# Minibinder variants against a CBS domain-containing protein

Target, a CBS domain-containing protein: MATETSSLAMPSLTERTARDAMHSRFIAVDGFVTVAEGLALLRQRQASVIIINRRNEQDELGIVLPSDIAKKVLSPSRPPERVNLYEIMTKPVVSVRPEMNIRYCARLFEQFGLSLAPVVDTNHHVIGIVDYHHLILDWLSASQTTHP

Starting binder, 88 residues: SDKDFLTPEATPEEVKEILALYKNAKPEDGVTIHLKFDNKDDELYVIIKVYKKGELIAKGLVNTDKNPEGFKAIKEFLKEYLPSQLRN

Modelled complex:
Amino acid sequence: MATETSSLAMPSLTERTARDAMHSRFIAVDGFVTVAEGLALLRQRQASVIIINRRNEQDELGIVLPSDIAKKVLSPSRPPERVNLYEIMTKPVVSVRPEMNIRYCARLFEQFGLSLAPVVDTNHHVIGIVDYHHLILDWLSASQTTHP
Amino acid sequence: SDKDFLTPEATPEEVKEILALYKNAKPEDGVTIHLKFDNKDDELYVIIKVYKKGELIAKGLVNTDKNPEGFKAIKEFLKEYLPSQLRN
């Protein structure tokens, strides 16, 4: 039978997870890294998300997005080499586990109005980022007949 | 993980009390809040844990469909504290 457009039918959502859909275009750095240094790393890594590492087991992750830098550094004309990332980061971070089904990731984003979430493993390491774009790309990929 | 679902379900009032522990804390108090989302049996849950200097001081489980007022409290909290992850 010829290859059919049925390969574009809904894939089994029980098989696809945040780990499958996540991307690695982020950096994870210490909060004492400056905004200038963070921007250089984002450019070098072609990334758009900064995760601020926990300082110890009693701490929580932080996040800095380009919009945070635009609003808190660029707009008020602060010199980025004199601003540390911890000064502009936000906490808490809403995260998902790697095994979370992509259907539920999409529901989470819709129900909470999220644009993205870090994927955090049981060791509290950020292993990726999920967003709507990558959820849909993975869903499309899973509708293909080959999936090594 | 599965142990997260042993967390007691929180009433809407308990959710607000848990969130207030974080909202009313000063930076030096060392209070952190962890929001983890998970699913079980086709239902979406939020697991809330609040720590003070690494010690768990509060926890609650919220089913997003069966506890809409608790879920609403969490959404309002997120709008106040995590605007960078939210859609504009």

The site centres on a hydrophobic patch formed by target Pro92, Val94, Leu108 and Phe112, which the binder covers with its first two strands and third helix. Around it lie the target's acidic Asp59 and Glu60 and basic Arg97, Arg103 and Arg107. The binder's tail follows the target loop from Gly113 to Leu116.

All structures and binding changes here are computational predictions, not laboratory measurements. Each step mutates the template, meaning the best binder so far, and is compared with it.

## 1. S84Q

S84Q is predicted to be harmful and is dropped. In the binder's tail, Ser84 rests against target Leu65 and hydrogen-bonds to Thr90. Glutamine cannot be placed reliably, so it is only an inference that the longer side chain fits poorly.

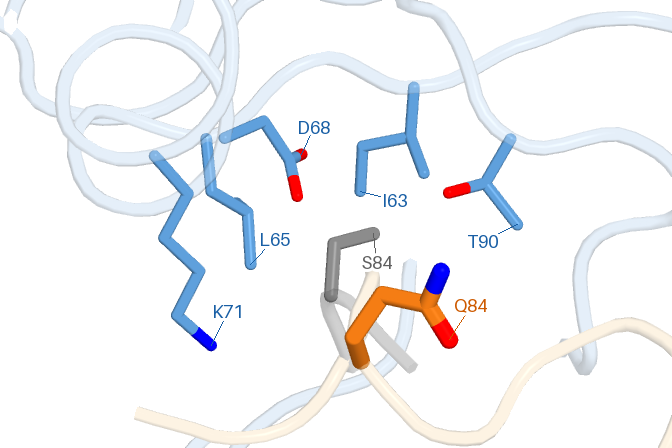
S84Q, with the old side chain gray, the new one orange, and target residues including Leu65, Asp68 and Thr90 blue. In every panel, a dashed line is a polar contact in that particular model; the text goes by what most predictions agree on, which may be fewer bonds.

## 2. T64Y

T64Y scores about level with the template, which stays. Binder loop residue Thr64 only grazes target Gln111, whereas tyrosine lies against it and forms a hydrogen bond. Losses elsewhere, including binder Val46 against target Phe112, may offset this.

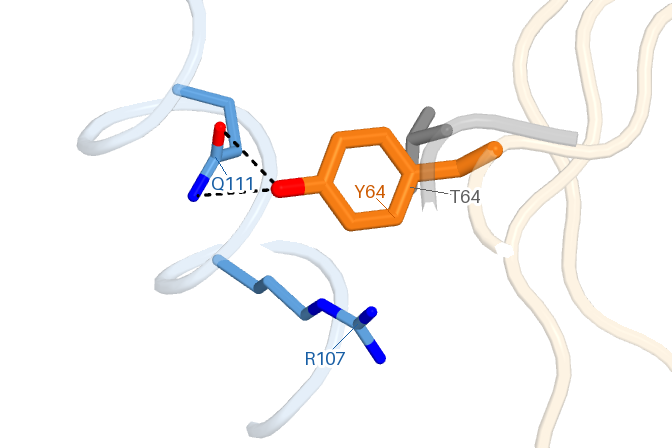
T64Y beside target Arg107 and Gln111.

## 3. F37V

F37V is predicted to boost binding and enters the template. On the binder's first strand, valine keeps phenylalanine's contacts with target Leu108 and Phe112 but gives up Val94. Binder His34 gains a hydrogen bond to the backbone of target Gln58, and binder Leu35 reaches target Pro92, suggesting that less bulk lets the strand settle better.

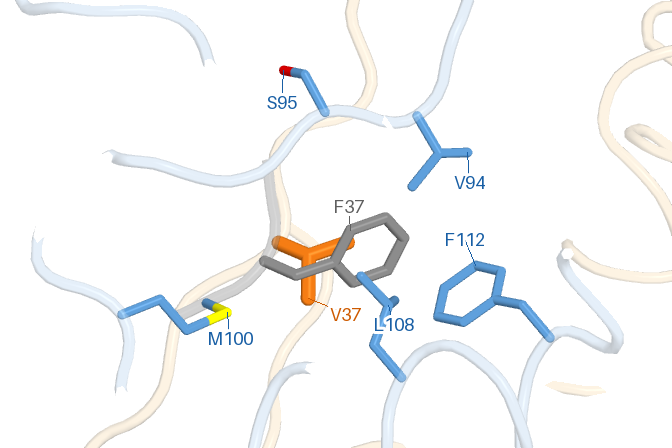
F37V among target Val94, Leu108 and Phe112.

## 4. F71W

With F71W the modelled interface deteriorates, so phenylalanine stays. Either ring on the binder's third helix touches target Gln111 and Phe112. The larger one may disturb packing elsewhere: binder Leu35 shifts from target Pro92 to Val94, and binder Gln85 loses packing against target Leu114 and Leu116.

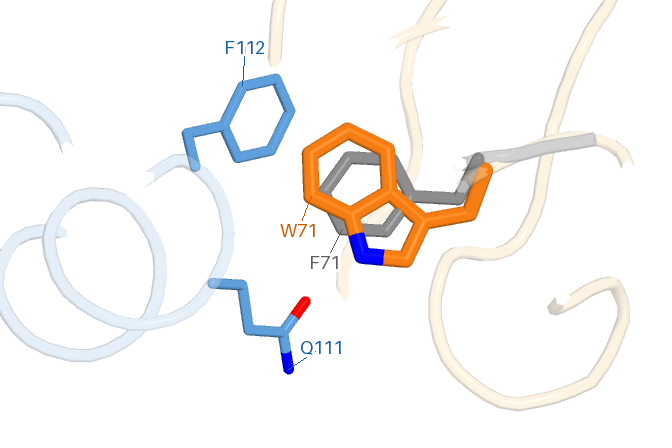
F71W with target Gln111 and Phe112.

## 5. H34R

H34R is predicted to be harmless, but is not adopted. On the binder's first strand, histidine's hydrogen bond to the target Gln58 backbone gives way to a salt bridge with Glu60. The arginine also approaches target Arg54, where repulsion may cancel the benefit.

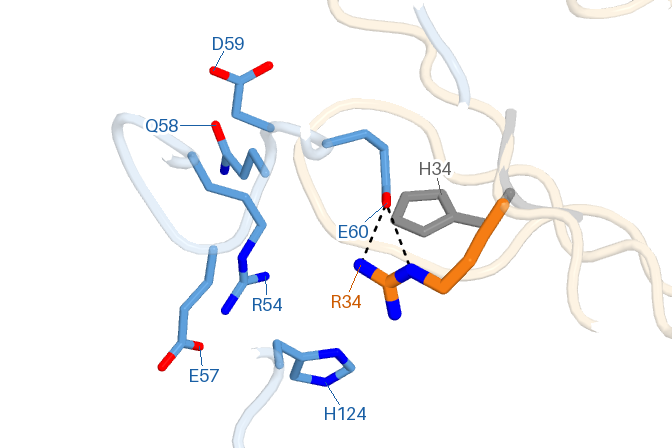
H34R near target Arg54, Gln58 and Glu60.

## 6. I33K/L86G

I33K/L86G scores below the template and is discarded. Lysine on the first strand preserves isoleucine's backbone hydrogen bond to target Glu60 and its contact with Pro92. In the tail, glycine loses leucine's light touch on target Phe112 through Ser115. A charge beside the hydrophobic patch or a looser tail could be responsible, but neither mutation is tested alone.

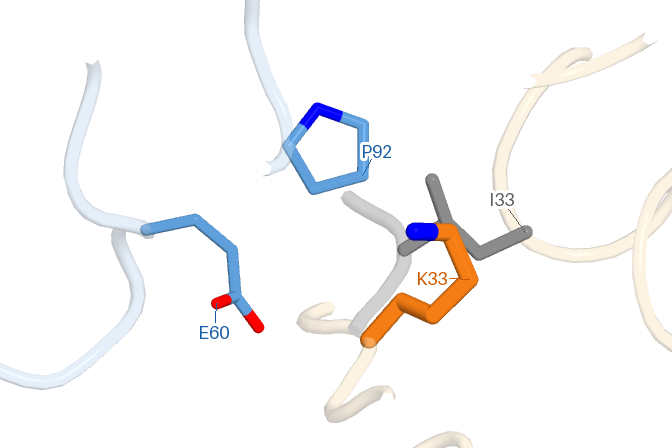
I33K with target Glu60 and Pro92.

## 7. N39L

N39L brings a predicted loss and is not kept. Both side chains reach target Tyr104 from the first strand, but leucine cannot make asparagine's hydrogen bond to target Arg97. Nearby, binder Asp42 loses its salt bridges to target Arg103 and Arg107.

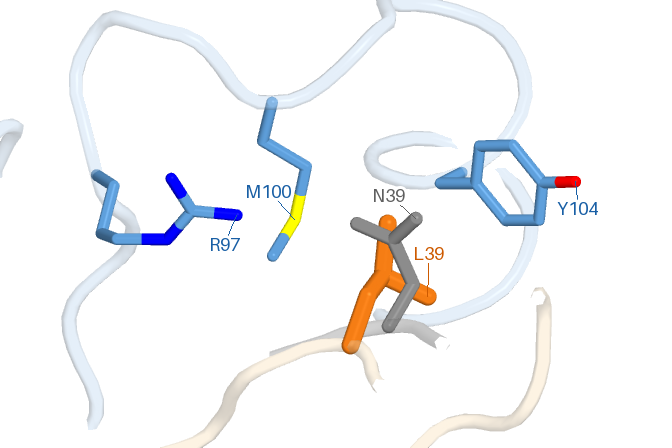
N39L beside target Arg97, Met100 and Tyr104.

## 8. E43S

E43S is predicted to be helpful and is carried forward. Glu43, on the binder's second strand, has no persistent target contact, and serine only brushes target Arg107. Binder Thr64 gains packing against target Phe112, but the contacts do not clearly explain the result.

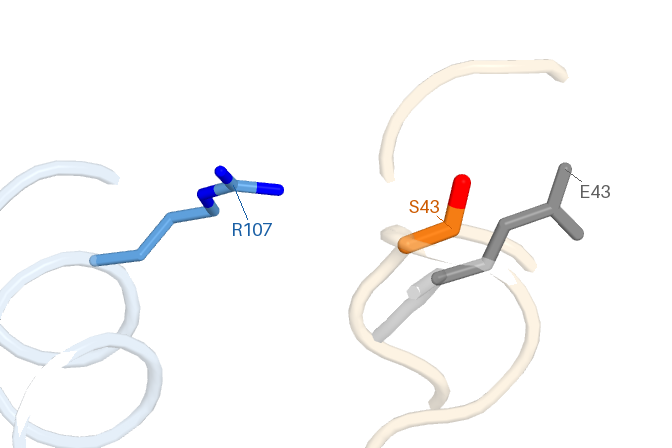
E43S near target Arg107.

## 9. N39L

On the updated template, N39L is again predicted to diminish binding, and asparagine stays. Either residue touches target Tyr104, but binder Leu44 loses its contact with that ring. Asparagine has no bond to target Arg97 to lose this time, so the shared cause may be that leucine unsettles its neighbours.

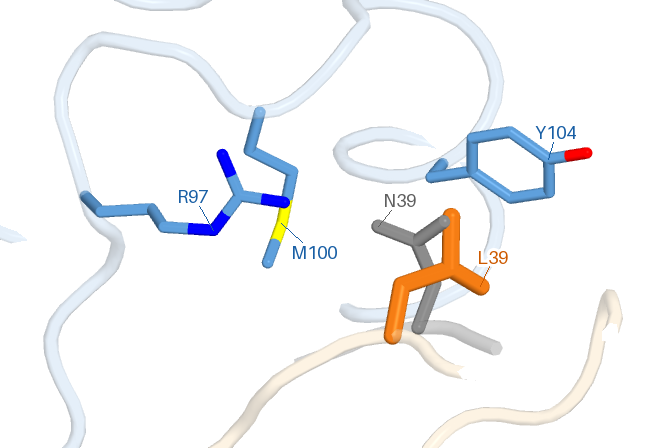
N39L with target Arg97, Met100 and Tyr104.

## 10. D42L/K75H

The modelled interface deteriorates with D42L/K75H, and neither mutation is retained. Replacing binder loop residue Asp42 removes salt bridges to target Arg103 and Arg107 and a hydrogen bond to Tyr104. On the third helix, lysine hardly meets target Gln111, while histidine contacts target Phe112 and bonds to its backbone. The lost charge pairing is the likelier cause, though it is not isolated.

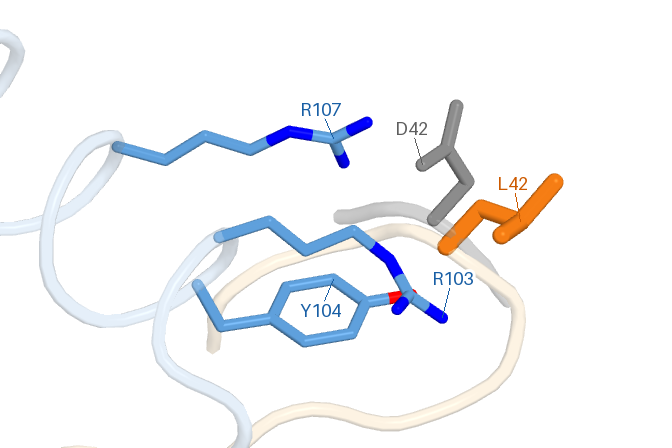
D42L among target Arg103, Tyr104 and Arg107.

## 11. L44W

L44W scores far below the template and is rejected. From the binder's second strand, Leu44 nestles against target Tyr104, Arg107 and Leu108. The position of tryptophan is uncertain; its ring is plausibly too large to fit against this target helix.

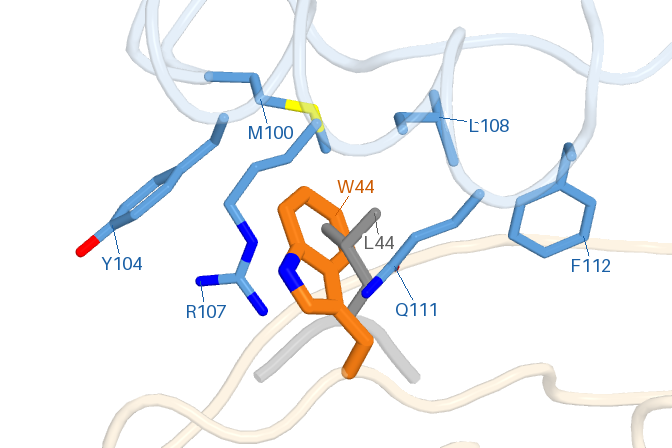
L44W with target Tyr104, Arg107 and Leu108.

## 12. F71R/Y81L

F71R/Y81L gives a large predicted gain, and both third-helix mutations join the template. Arginine maintains phenylalanine's contacts with target Gln111 and Phe112. Tyrosine only skims target Thr90 and Lys91, whereas leucine sits on Pro92, a suitably nonpolar partner. Binder Asp65 also gains a salt bridge to target Arg107, and binder Ile74 meets target Phe112. The credit cannot be assigned to either mutation alone.

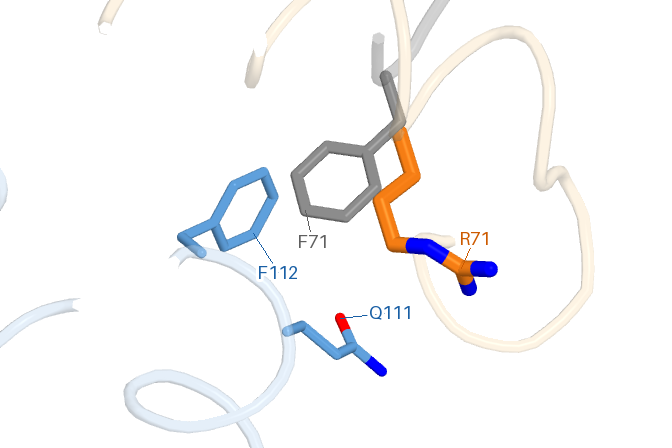
F71R beside target Gln111 and Phe112.

## 13. L78Y

L78Y is predicted to be harmful, so leucine remains. Both residues reach target Val94 and Phe112 from the third helix, but with tyrosine, binder Tyr22, Thr32 and Ile33 lose interactions with target Glu60. A larger, more polar group on the hydrophobic patch may shift how the binder sits.

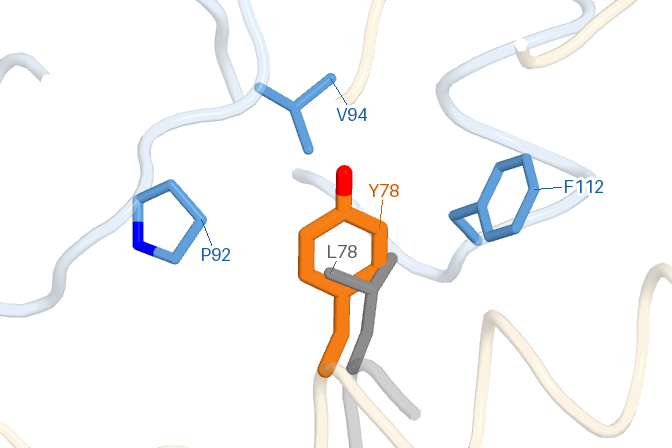
L78Y near target Pro92, Val94 and Phe112.

## 14. V37A

The modelled interface improves with V37A, which is carried forward. Like valine, alanine touches target Met100 and Leu108, and its backbone now hydrogen-bonds to that of target Ser95. Some hydrogen bonds elsewhere are exchanged. As in step 3, a smaller side chain appears to let the first strand approach the target.

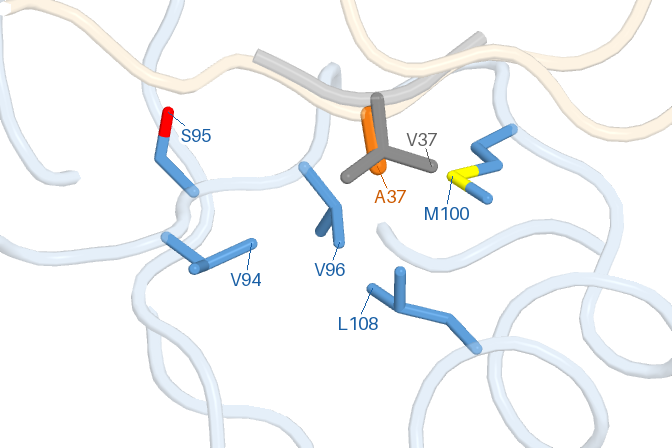
V37A among target Ser95, Met100 and Leu108.

## 15. S1W

S1W leaves predicted binding about the same, and the template stands. Serine at the binder's N-terminus scarcely reaches target Arg97, while tryptophan lies against both Val96 and Arg97. Packing from a potentially mobile chain end may be worth little.

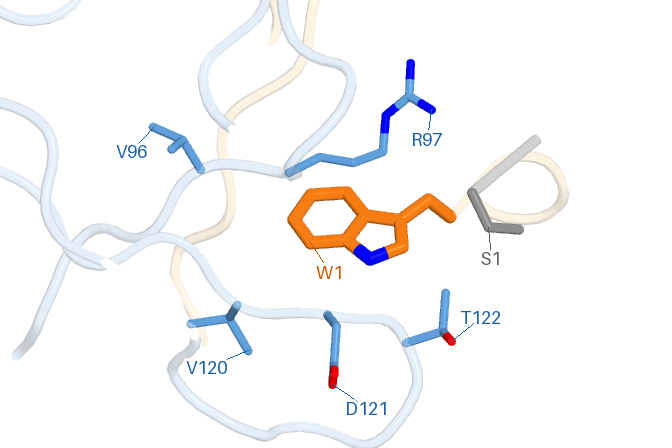
S1W beside target Val96 and Arg97.

## 16. R87K

R87K is predicted to be harmless, though the template keeps arginine. In the tail, lysine loses the salt bridge to target Glu110 and hydrogen bonds to Phe109, Leu114 and Tyr132. It preserves the backbone bond to target Gly113 and packing along Gly113 to Ser115. These may matter more, or a regained salt bridge from binder Asp42 to target Arg103 may compensate.

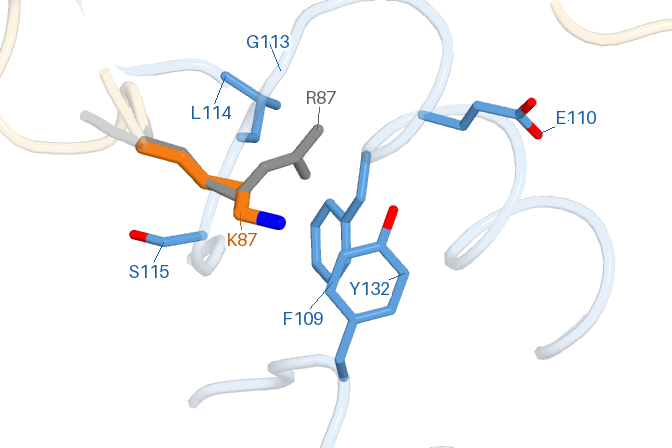
R87K with target Glu110, Gly113, Ser115 and Tyr132.

## 17. T64F

T64F scores below the template and is set aside. Binder Thr64 now hydrogen-bonds to target Gln111 and touches Phe112; phenylalanine contacts both without the hydrogen bonding. Tyrosine, neutral on an earlier template, did bond to target Gln111, so this loop position seems to prefer a hydroxyl group.

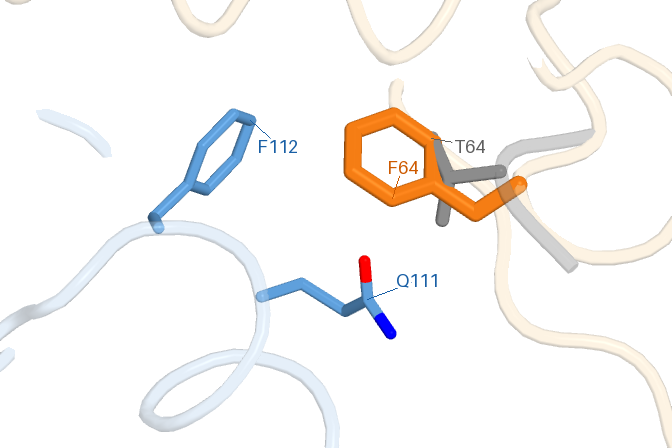
T64F near target Gln111 and Phe112.

## The best design

The best design is the template from step 14, carrying F37A/E43S/F71R/Y81L. It scores far above the start, and its interface is predicted with confidence.

Final binder: SDKDFLTPEATPEEVKEILALYKNAKPEDGVTIHLKADNKDDSLYVIIKVYKKGELIAKGLVNTDKNPEGRKAIKEFLKELLPSQLRN

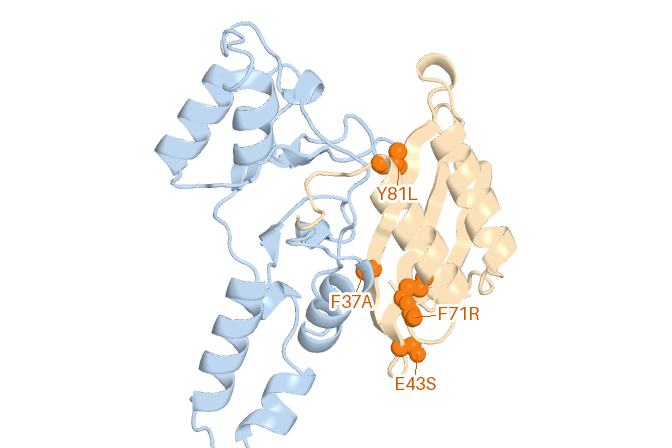
The final complex, with the target pale blue, the binder pale orange and side chains that differ from the start as orange spheres.

## What this target wants

The predictions favor modestly sized nonpolar side chains over the hydrophobic patch. Binder position 37 does best with alanine, which joins binder Leu35 in backbone pairing with target Ser95. Leucine suits binder position 44, against target Tyr104 and Leu108, and position 78, against target Val94 and Phe112. Binder Leu81 on target Pro92 and binder Arg71 on target Gln111 and Phe112 are favored as a pair.

At the rim, they favor short polar residues: binder Asn39 by target Tyr104, binder Thr64 by target Gln111, and binder Ser84 by target Thr90. Binder Ser43 is preferred to glutamate for unclear reasons, and binder Asp42 and Asp65 probably suit the nearby target arginines. In the tail, binder Gln85 and Arg87 hold the target's Gly113 to Leu116 backbone, with lysine also tolerated at 87.

The predictions argue against bulky rings at binder positions 37, 44 and 78, tryptophan at 71, glutamine at 84, and purely hydrophobic replacements at 39, 64 and probably 42. Added contacts alone, as at position 1, need not improve predicted binding.